Researcher: The target is the ribosomal silencing factor RsfS from Clostridia: MESNQNLAEEIGRLIDSKKGDDIVILDLRGISSVADYFVIASGNSDRQVVAIADHVEDELAKHGIYSKYKDGMKTGRWVVIDYHDILVHIFHKEERDYYNLERLWNDAKKIVLTVDSKGSIHYN

The starting binder is a nanobody: QVQLVESGGGLVQVGGSLRLSCVVSGSIFSLGEMGWYRQAPGKRREMVADIFLPTITYYAGSVKGRFTISRDNAKKTSYLQMNNVKPEDTGVYYCRLIHGGQYWGQGTQVTVSS

This is the structural model for those sequences.
């Protein structure tokens, strides 16, 4: 069992439960030294971005999982949450294509997550 | 078209300090992950430090607490501050950029002397 991949997927589920859009996991193993995975998603407003970020942190804290670092909550344009081996990126939809992290790490395996009505994750 | 140029290498005494710089040139839309690697004679290239955001950094255990990586996005520059250097820090230091692929500089020699 790959515990970091499972955690990245659970973060994707938490983002989806708050109506986060375009949820992508980048597998950076062998490419990046700062993280094994990125979890990237969009919100439709600065308030939704902050709400998604709070939800992820609150739920993971219930399981004893705490972030090392967080930035961007004040503006809600790009929130980064550092879980050591996983970086969570929640963008306002207007900012996501500008920073284009997927292009910066385009050598990474890209996993597009879809969560069905039963909460099951499907890969595209 | 992306080119990385390291500078700041040279001879430094054990316990001393040295600051390396890496300037990125060419058409880039943003800076991605930047890092410093080193290669001693007869050894494989090893990661020294990586940075994505100012507080999202990673260091090899052998340099943690002695070296600091930083970046200045306006100048498209990464820095490696090397403090309290040791003989085992001797090697060629390479700058690395992740930006739609992996880019490397030519390297700069650091030699630590007694």

Where does it sit?

Modeller: Its CDR2 lies against the target's strands, including Phe38, Tyr69, Trp78, Val80 and Leu87. CDR1 and CDR3 meet the target's Ile31 to Val34 loop and the stretch from Arg103 to Trp105. Numbering is sequential along each chain, with no antibody scheme. All structures and outcomes here are computed predictions of the interface, not measurements. Each trial alters the binder and is compared with the reference, the best design so far.

Researcher: The first trial pairs p.Phe29Glu with p.Phe52Thr. In CDR1, Phe29 rests on target Arg103 and Leu104; in CDR2, Phe52 meets target Phe38, Trp78, His89 and Trp105. What happens to binding?

Modeller: It likely drops sharply, and no reliable binding pose emerges. Replacing two aromatic rings with polar groups probably costs hydrophobic contact, but neither swap can be blamed individually.

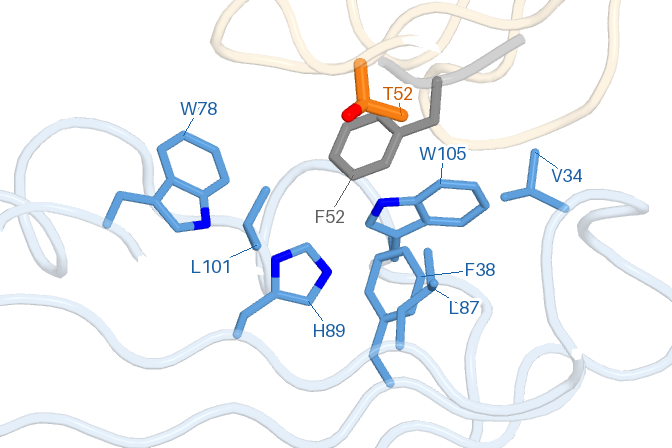
The p.Phe52Thr swap near target Phe38, Trp78 and Trp105, with the old side chain gray, the new one orange and target residues blue. In every panel, a dashed line is a polar contact in that particular model; the text counts only contacts that most of the models share.

Researcher: Ser30 in CDR1 only grazes target Leu104. Is p.Ser30Leu something I'd regret ordering?

Modeller: Not really; predicted binding is about unchanged. Leucine finds no lasting partner, and small contact shifts elsewhere seem to cancel out. The starting design remains the reference.

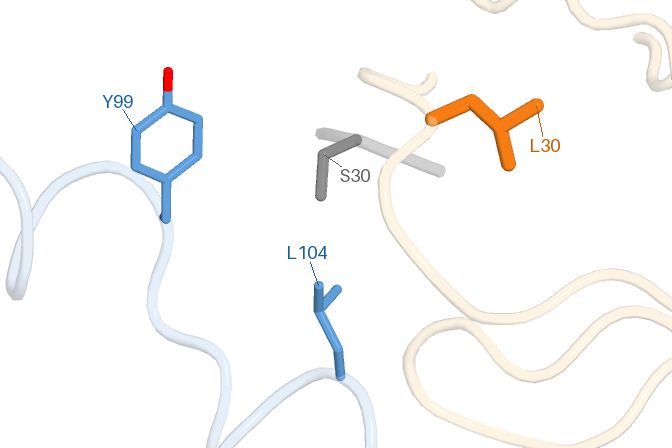
The p.Ser30Leu swap with target Tyr99 and Leu104.

Researcher: Take p.Phe52Asn alone, replacing the ring among the target's aromatics. Would it bind less well than the reference?

Modeller: Yes, far less well in the prediction, with no dependable pose. This isolates position 52: a small polar amide probably cannot cover that hydrophobic patch.

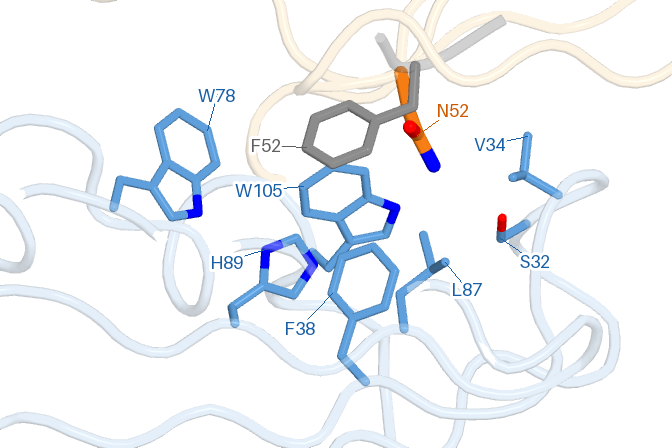
The p.Phe52Asn swap with target Phe38, Trp78, His89 and Trp105.

Researcher: Now p.Phe29Lys with p.Gly101Arg. Phe29 leans on target Arg103 and Leu104, while Gly101 in CDR3 brushes target Leu104, Asn106 and Asp107. What happens to binding?

Modeller: It likely falls a long way, and the complex has no convincing arrangement. Added positive charge near target Arg103 or crowding at the former glycine could be responsible; this pair cannot tell us which.

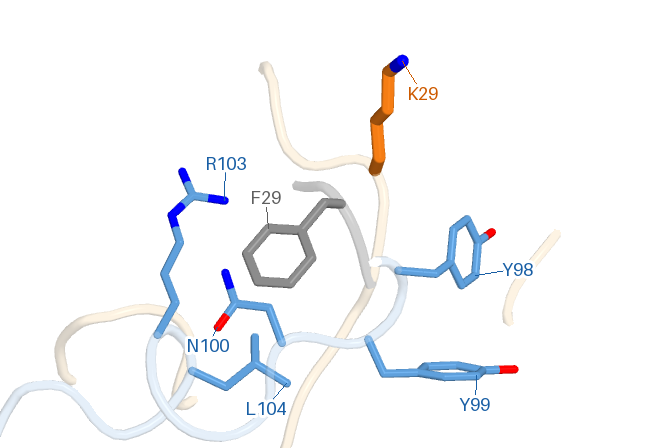
The p.Phe29Lys swap with target Tyr99, Arg103 and Leu104.

Researcher: Would I regret ordering p.Ser30Asp with p.Thr55Ser? Ser30 skims target Leu104, and Thr55 in CDR2 touches and hydrogen-bonds to target Tyr69.

Modeller: Not really; modelled binding stays about level. Asp30 just reaches target Tyr99 and Leu104. Ser55 still touches target Tyr69 but loses the hydrogen bond, which suggests that bond is dispensable. Neither swap is kept.

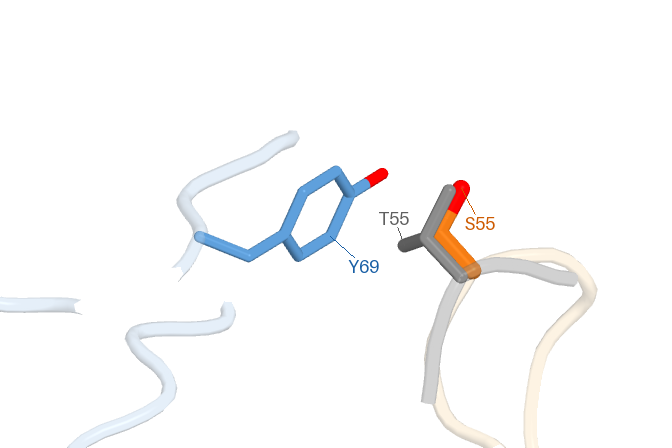
The p.Thr55Ser swap beside target Tyr69.

Researcher: His99 in CDR3 lies against target Leu104. Would p.His99Gly bind less well than the reference?

Modeller: No, it is predicted to bind better, and it becomes the reference. Glycine hardly reaches target Leu104. Binder Leu31 gains contact with target Trp78, while binder Ile56 leaves target Tyr69. Removing the ring may let the loops settle more comfortably, though the contacts do not establish that.

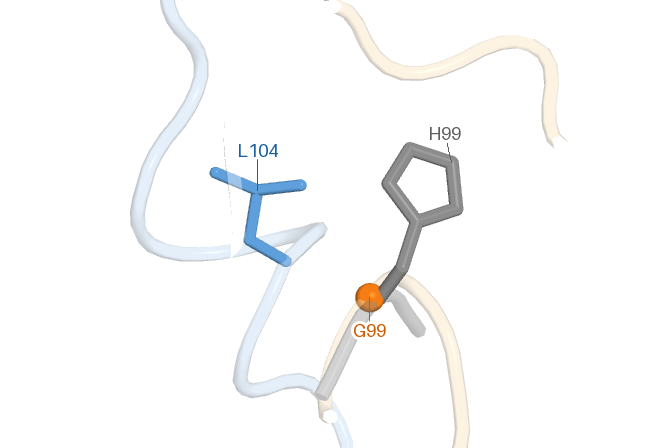
The p.His99Gly swap beside target Leu104.

Researcher: Ile51 in CDR2 makes only glancing contact with target Val34. What happens to binding with p.Ile51Phe?

Modeller: It likely goes down, so the swap is dropped. The ring has no stable target contact. Despite some gains elsewhere, binder Glu33 loses contacts with target Ser32 and Ser33, and binder Leu31 leaves target Trp78. The extra bulk may disturb the neighbouring loops.

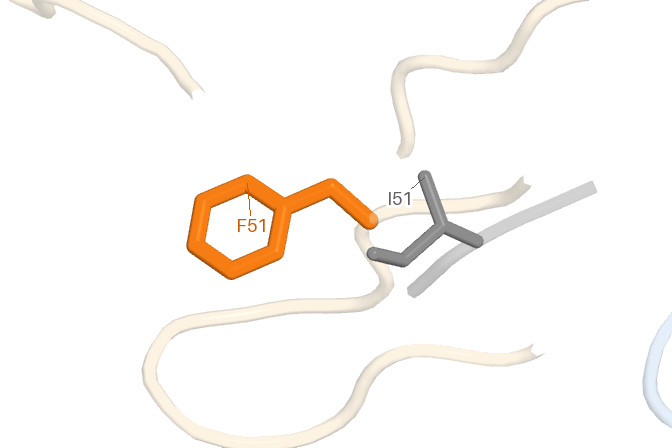
The p.Ile51Phe swap, with no target residue close enough to draw.

Researcher: In this reference, Ser30 has no consistent target contact. Is p.Ser30Pro one I'd regret ordering?

Modeller: No, it improves predicted binding and is carried forward. Proline nestles against target Tyr98 and Tyr99, although binder Glu33 loses its hydrogen bond to the backbone of target Ser33. Leucine and aspartate brought no evident gain here, so proline's compact ring and restrained backbone may be what helps.

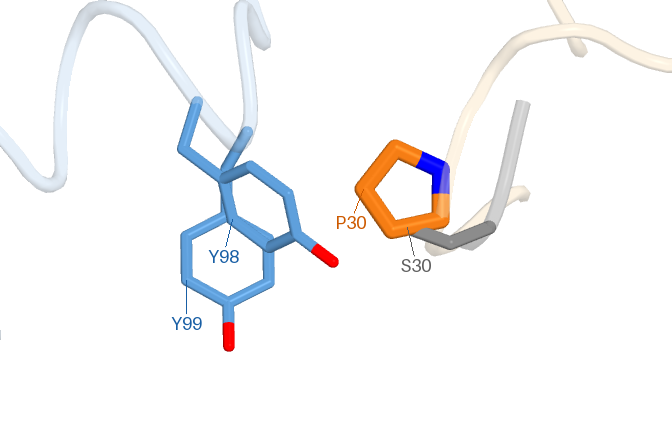
The p.Ser30Pro swap with target Tyr98 and Tyr99.

Researcher: Gly100 in CDR3 shares a backbone hydrogen bond with target Leu104. Would p.Gly100Glu bind less well than the reference?

Modeller: Yes, much less well, by the prediction. Glutamate keeps that bond and adds a salt bridge to target Arg103. However, binder Phe29 loses target Arg103, and binder Glu33 loses both packing and a hydrogen bond with target Trp105. An exposed salt bridge probably cannot repay that disruption, so glycine stays.

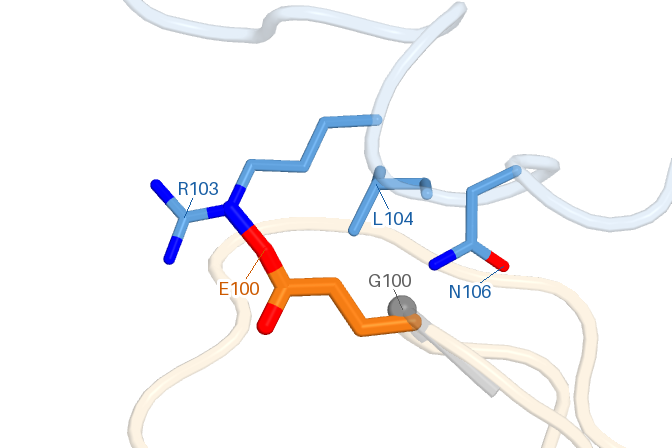
The p.Gly100Glu swap with target Arg103, Leu104 and Asn106.

Researcher: Met34 in CDR1 has no regular contact with the target. What happens to binding with p.Met34Ile?

Modeller: It likely goes up, giving a new reference. Isoleucine stays off the target too, but binder Asp50 now touches target Val34 and shifts its hydrogen bond from the side chain of target Ser33 to its backbone. The branched residue may act indirectly, through the nanobody's internal packing.

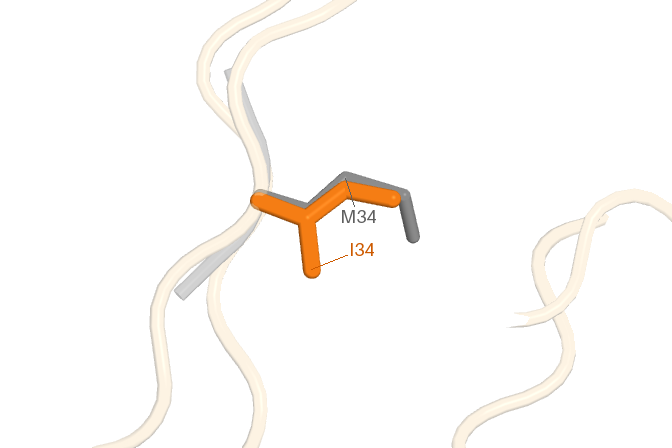
The p.Met34Ile swap, with no target residue near enough to show.

Researcher: That Asp50, in CDR2, lies against target Ser33 and Val34 and makes the backbone hydrogen bond. Would I regret ordering p.Asp50Thr?

Modeller: Probably; predicted binding gets worse. Threonine keeps the packing but loses the bond. Binder Glu33 and Tyr37 gain hydrogen bonds to target Ser33, while binder Tyr58 and Ile98 each lose a contact. Aspartate seems to suit this polar loop better, and it is retained.

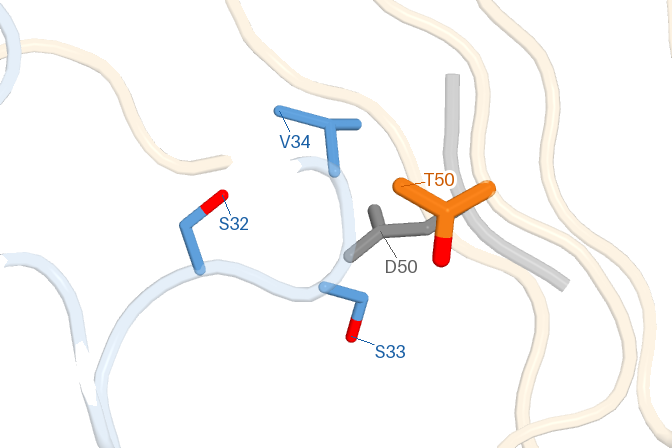
The p.Asp50Thr swap with target Ser32, Ser33 and Val34.

Researcher: Consider p.Phe52Ile with p.Ile56Leu, both in CDR2. Phe52 now contacts target Phe38, Trp78 and Trp105; Ile56 contacts target Val34, Asp82 and Leu87. Would this bind less well than the reference?

Modeller: No, it is expected to bind better, and both swaps are kept. The pose shifts: Ile52 meets target Phe38, Leu87 and Trp105, and Leu56 meets target Tyr69, Val80 and Asp82. Binder Glu33 and Tyr37 gain hydrogen bonds to target Ser33. The two aliphatic shapes may fit the strands better together, but neither earns separate credit.

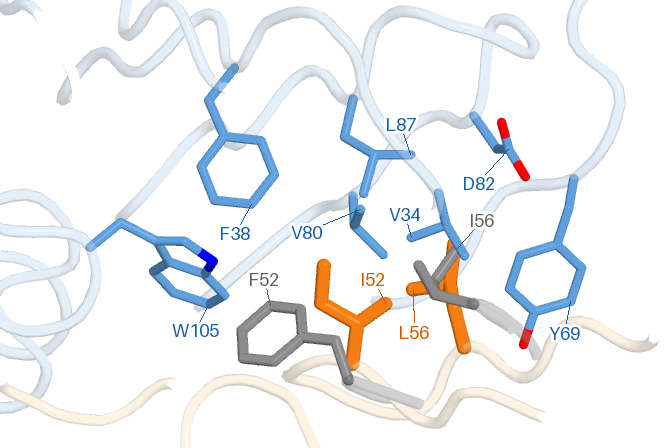
The p.Phe52Ile and p.Ile56Leu swaps with target Phe38, Tyr69, Val80, Leu87 and Trp105.

Researcher: Next is p.Gly32Phe with p.Gly100Ala. Gly32 in CDR1 lightly touches target Leu104 and Trp105, and Gly100 has its backbone bond to target Leu104. What happens to binding?

Modeller: It likely falls steeply, leaving no trustworthy pose. Either glycine may supply room or a backbone shape that a side chain denies, so the cause is unresolved. Both glycines stay.

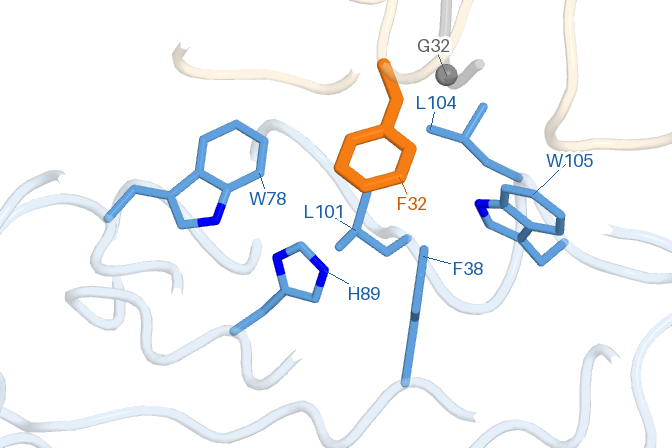
The p.Gly32Phe swap with target Trp78, Leu104 and Trp105.

Researcher: Phe29 sits on target Arg103 and Leu104. Is p.Phe29Tyr something I'd regret ordering?

Modeller: Not really; computed binding is much the same. Tyrosine keeps both contacts, and its hydroxyl apparently adds nothing. The reference stands.

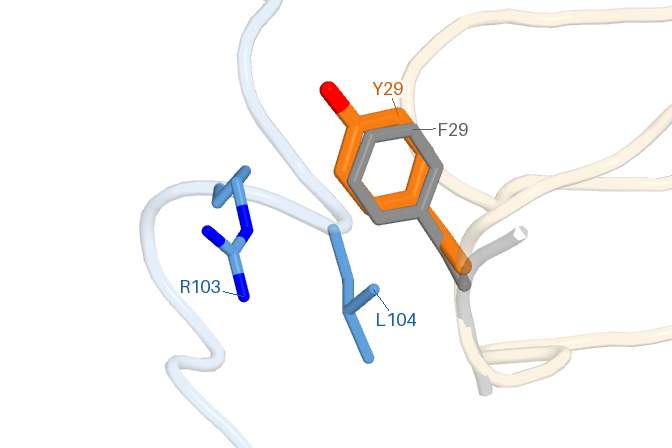
The p.Phe29Tyr swap with target Arg103 and Leu104.

Researcher: Ile52 touches target Phe38, Leu87 and Trp105. Would p.Ile52Val bind less well than the reference?

Modeller: No, about as well in the prediction. Valine keeps only target Trp105, while binder Thr55 gains a hydrogen bond to target Tyr69. A smaller branched hydrophobic residue seems sufficient in this pose, but Ile52 stays.

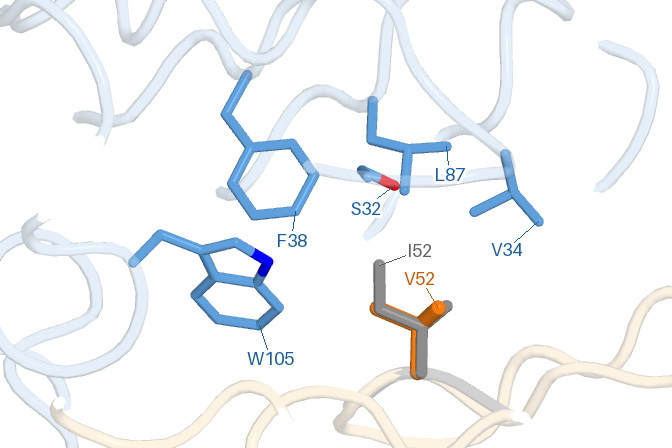
The p.Ile52Val swap with target Phe38, Leu87 and Trp105.

Researcher: What happens to binding with p.Ile52Leu and p.Leu56Ile together? Ile52 has those same three partners, and Leu56 touches target Tyr69, Val80 and Asp82.

Modeller: It likely goes down, and neither is kept. Leu52 contacts target Val34 and Phe38 but loses target Leu87 and Trp105; Ile56 loses target Asp82. The composition is identical, so side-chain shape probably matters, at one position or both.

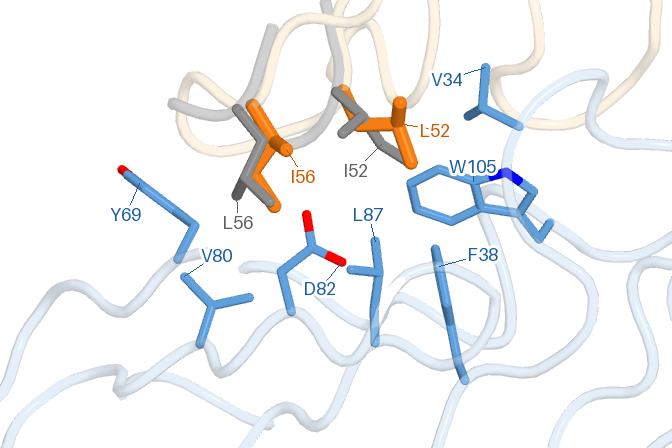
The p.Ile52Leu and p.Leu56Ile swaps with target Val34, Phe38, Tyr69, Val80 and Trp105.

Researcher: Pro54 in CDR2 rests against target Trp78 and Val80. Would I regret ordering p.Pro54Val?

Modeller: Probably; predicted binding gets far worse, so proline stays. Valine holds no lasting target contact. Binder Ile52 also loses target Phe38, and binder Leu56 loses target Asp82. Proline likely both packs on the strands and shapes the turn that positions its neighbours.

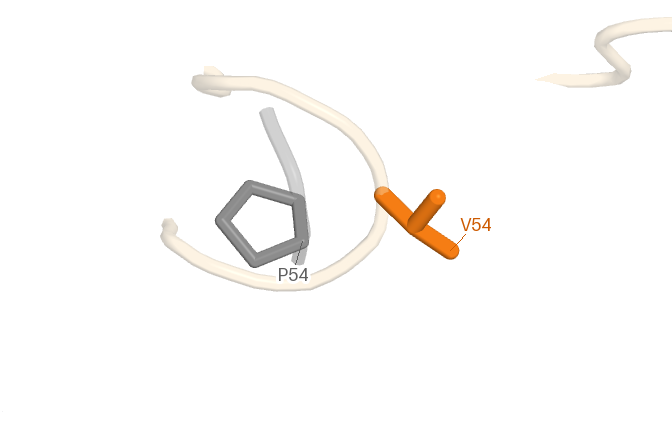
The p.Pro54Val swap, with the old binder laid onto the new pose and no target residue close enough to draw.

Researcher: With Phe29 against target Arg103 and Leu104, would p.Phe29Asp bind less well than the reference?

Modeller: No, it is predicted to bind about as well. Asp29 makes a backbone hydrogen bond to target Arg103, and binder Ile28 takes over the packing on target Arg103 and Leu104. That apparent compensation cautions against blaming position 29 for the earlier paired losses. The reference is unchanged.

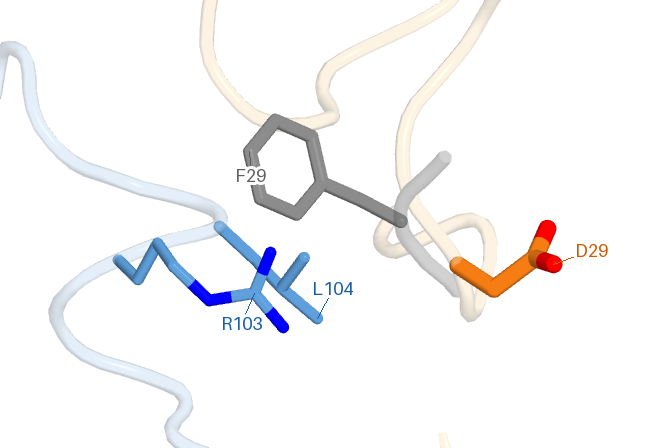
The p.Phe29Asp swap with target Arg103 and Leu104.

Researcher: Which design comes out best overall?

Modeller: The one carrying p.Ser30Pro, p.Met34Ile, p.Phe52Ile, p.Ile56Leu and p.His99Gly. It is predicted to bind far better than the start, with a confidently modelled interface.

Its sequence is: QVQLVESGGGLVQVGGSLRLSCVVSGSIFPLGEIGWYRQAPGKRREMVADIILPTLTYYAGSVKGRFTISRDNAKKTSYLQMNNVKPEDTGVYYCRLIGGGQYWGQGTQVTVSS

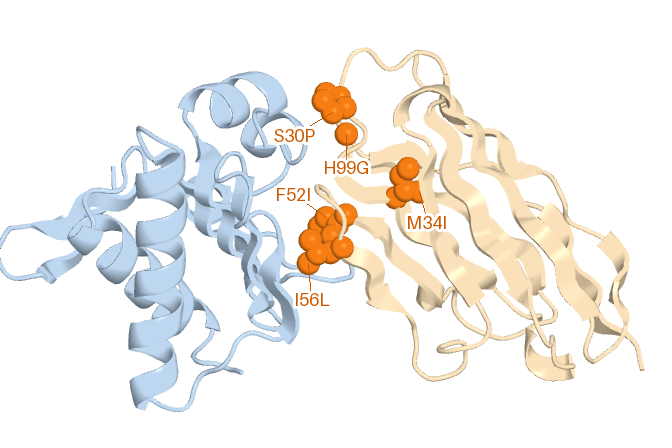
The whole final complex, with the target pale blue, the binder pale orange and side chains that differ from the start as orange spheres.

Researcher: What does this target want from a binder?

Modeller: The predictions favor well-fitted hydrophobic side chains over the target's strands and Trp105. In the binder, that means isoleucine or valine at 52, alongside Leu56, with Pro54 against target Trp78 and Val80. They also favor Pro30 beside target Tyr99, Ile34 behind the interface, and glycines at 99 and 100, where the binder's backbone bonds to target Leu104.

The target's Ile31 to Val34 loop takes polar partners: binder Glu33, Tyr37 and Arg96 hydrogen-bond to it, and aspartate is favored over threonine at binder position 50. Binder position 29 is more forgiving, accepting tyrosine or aspartate.

The predictions argue against a small polar residue at binder position 52, an aromatic ring at 51, valine in place of Pro54, and giving up Gly100, even for a salt bridge.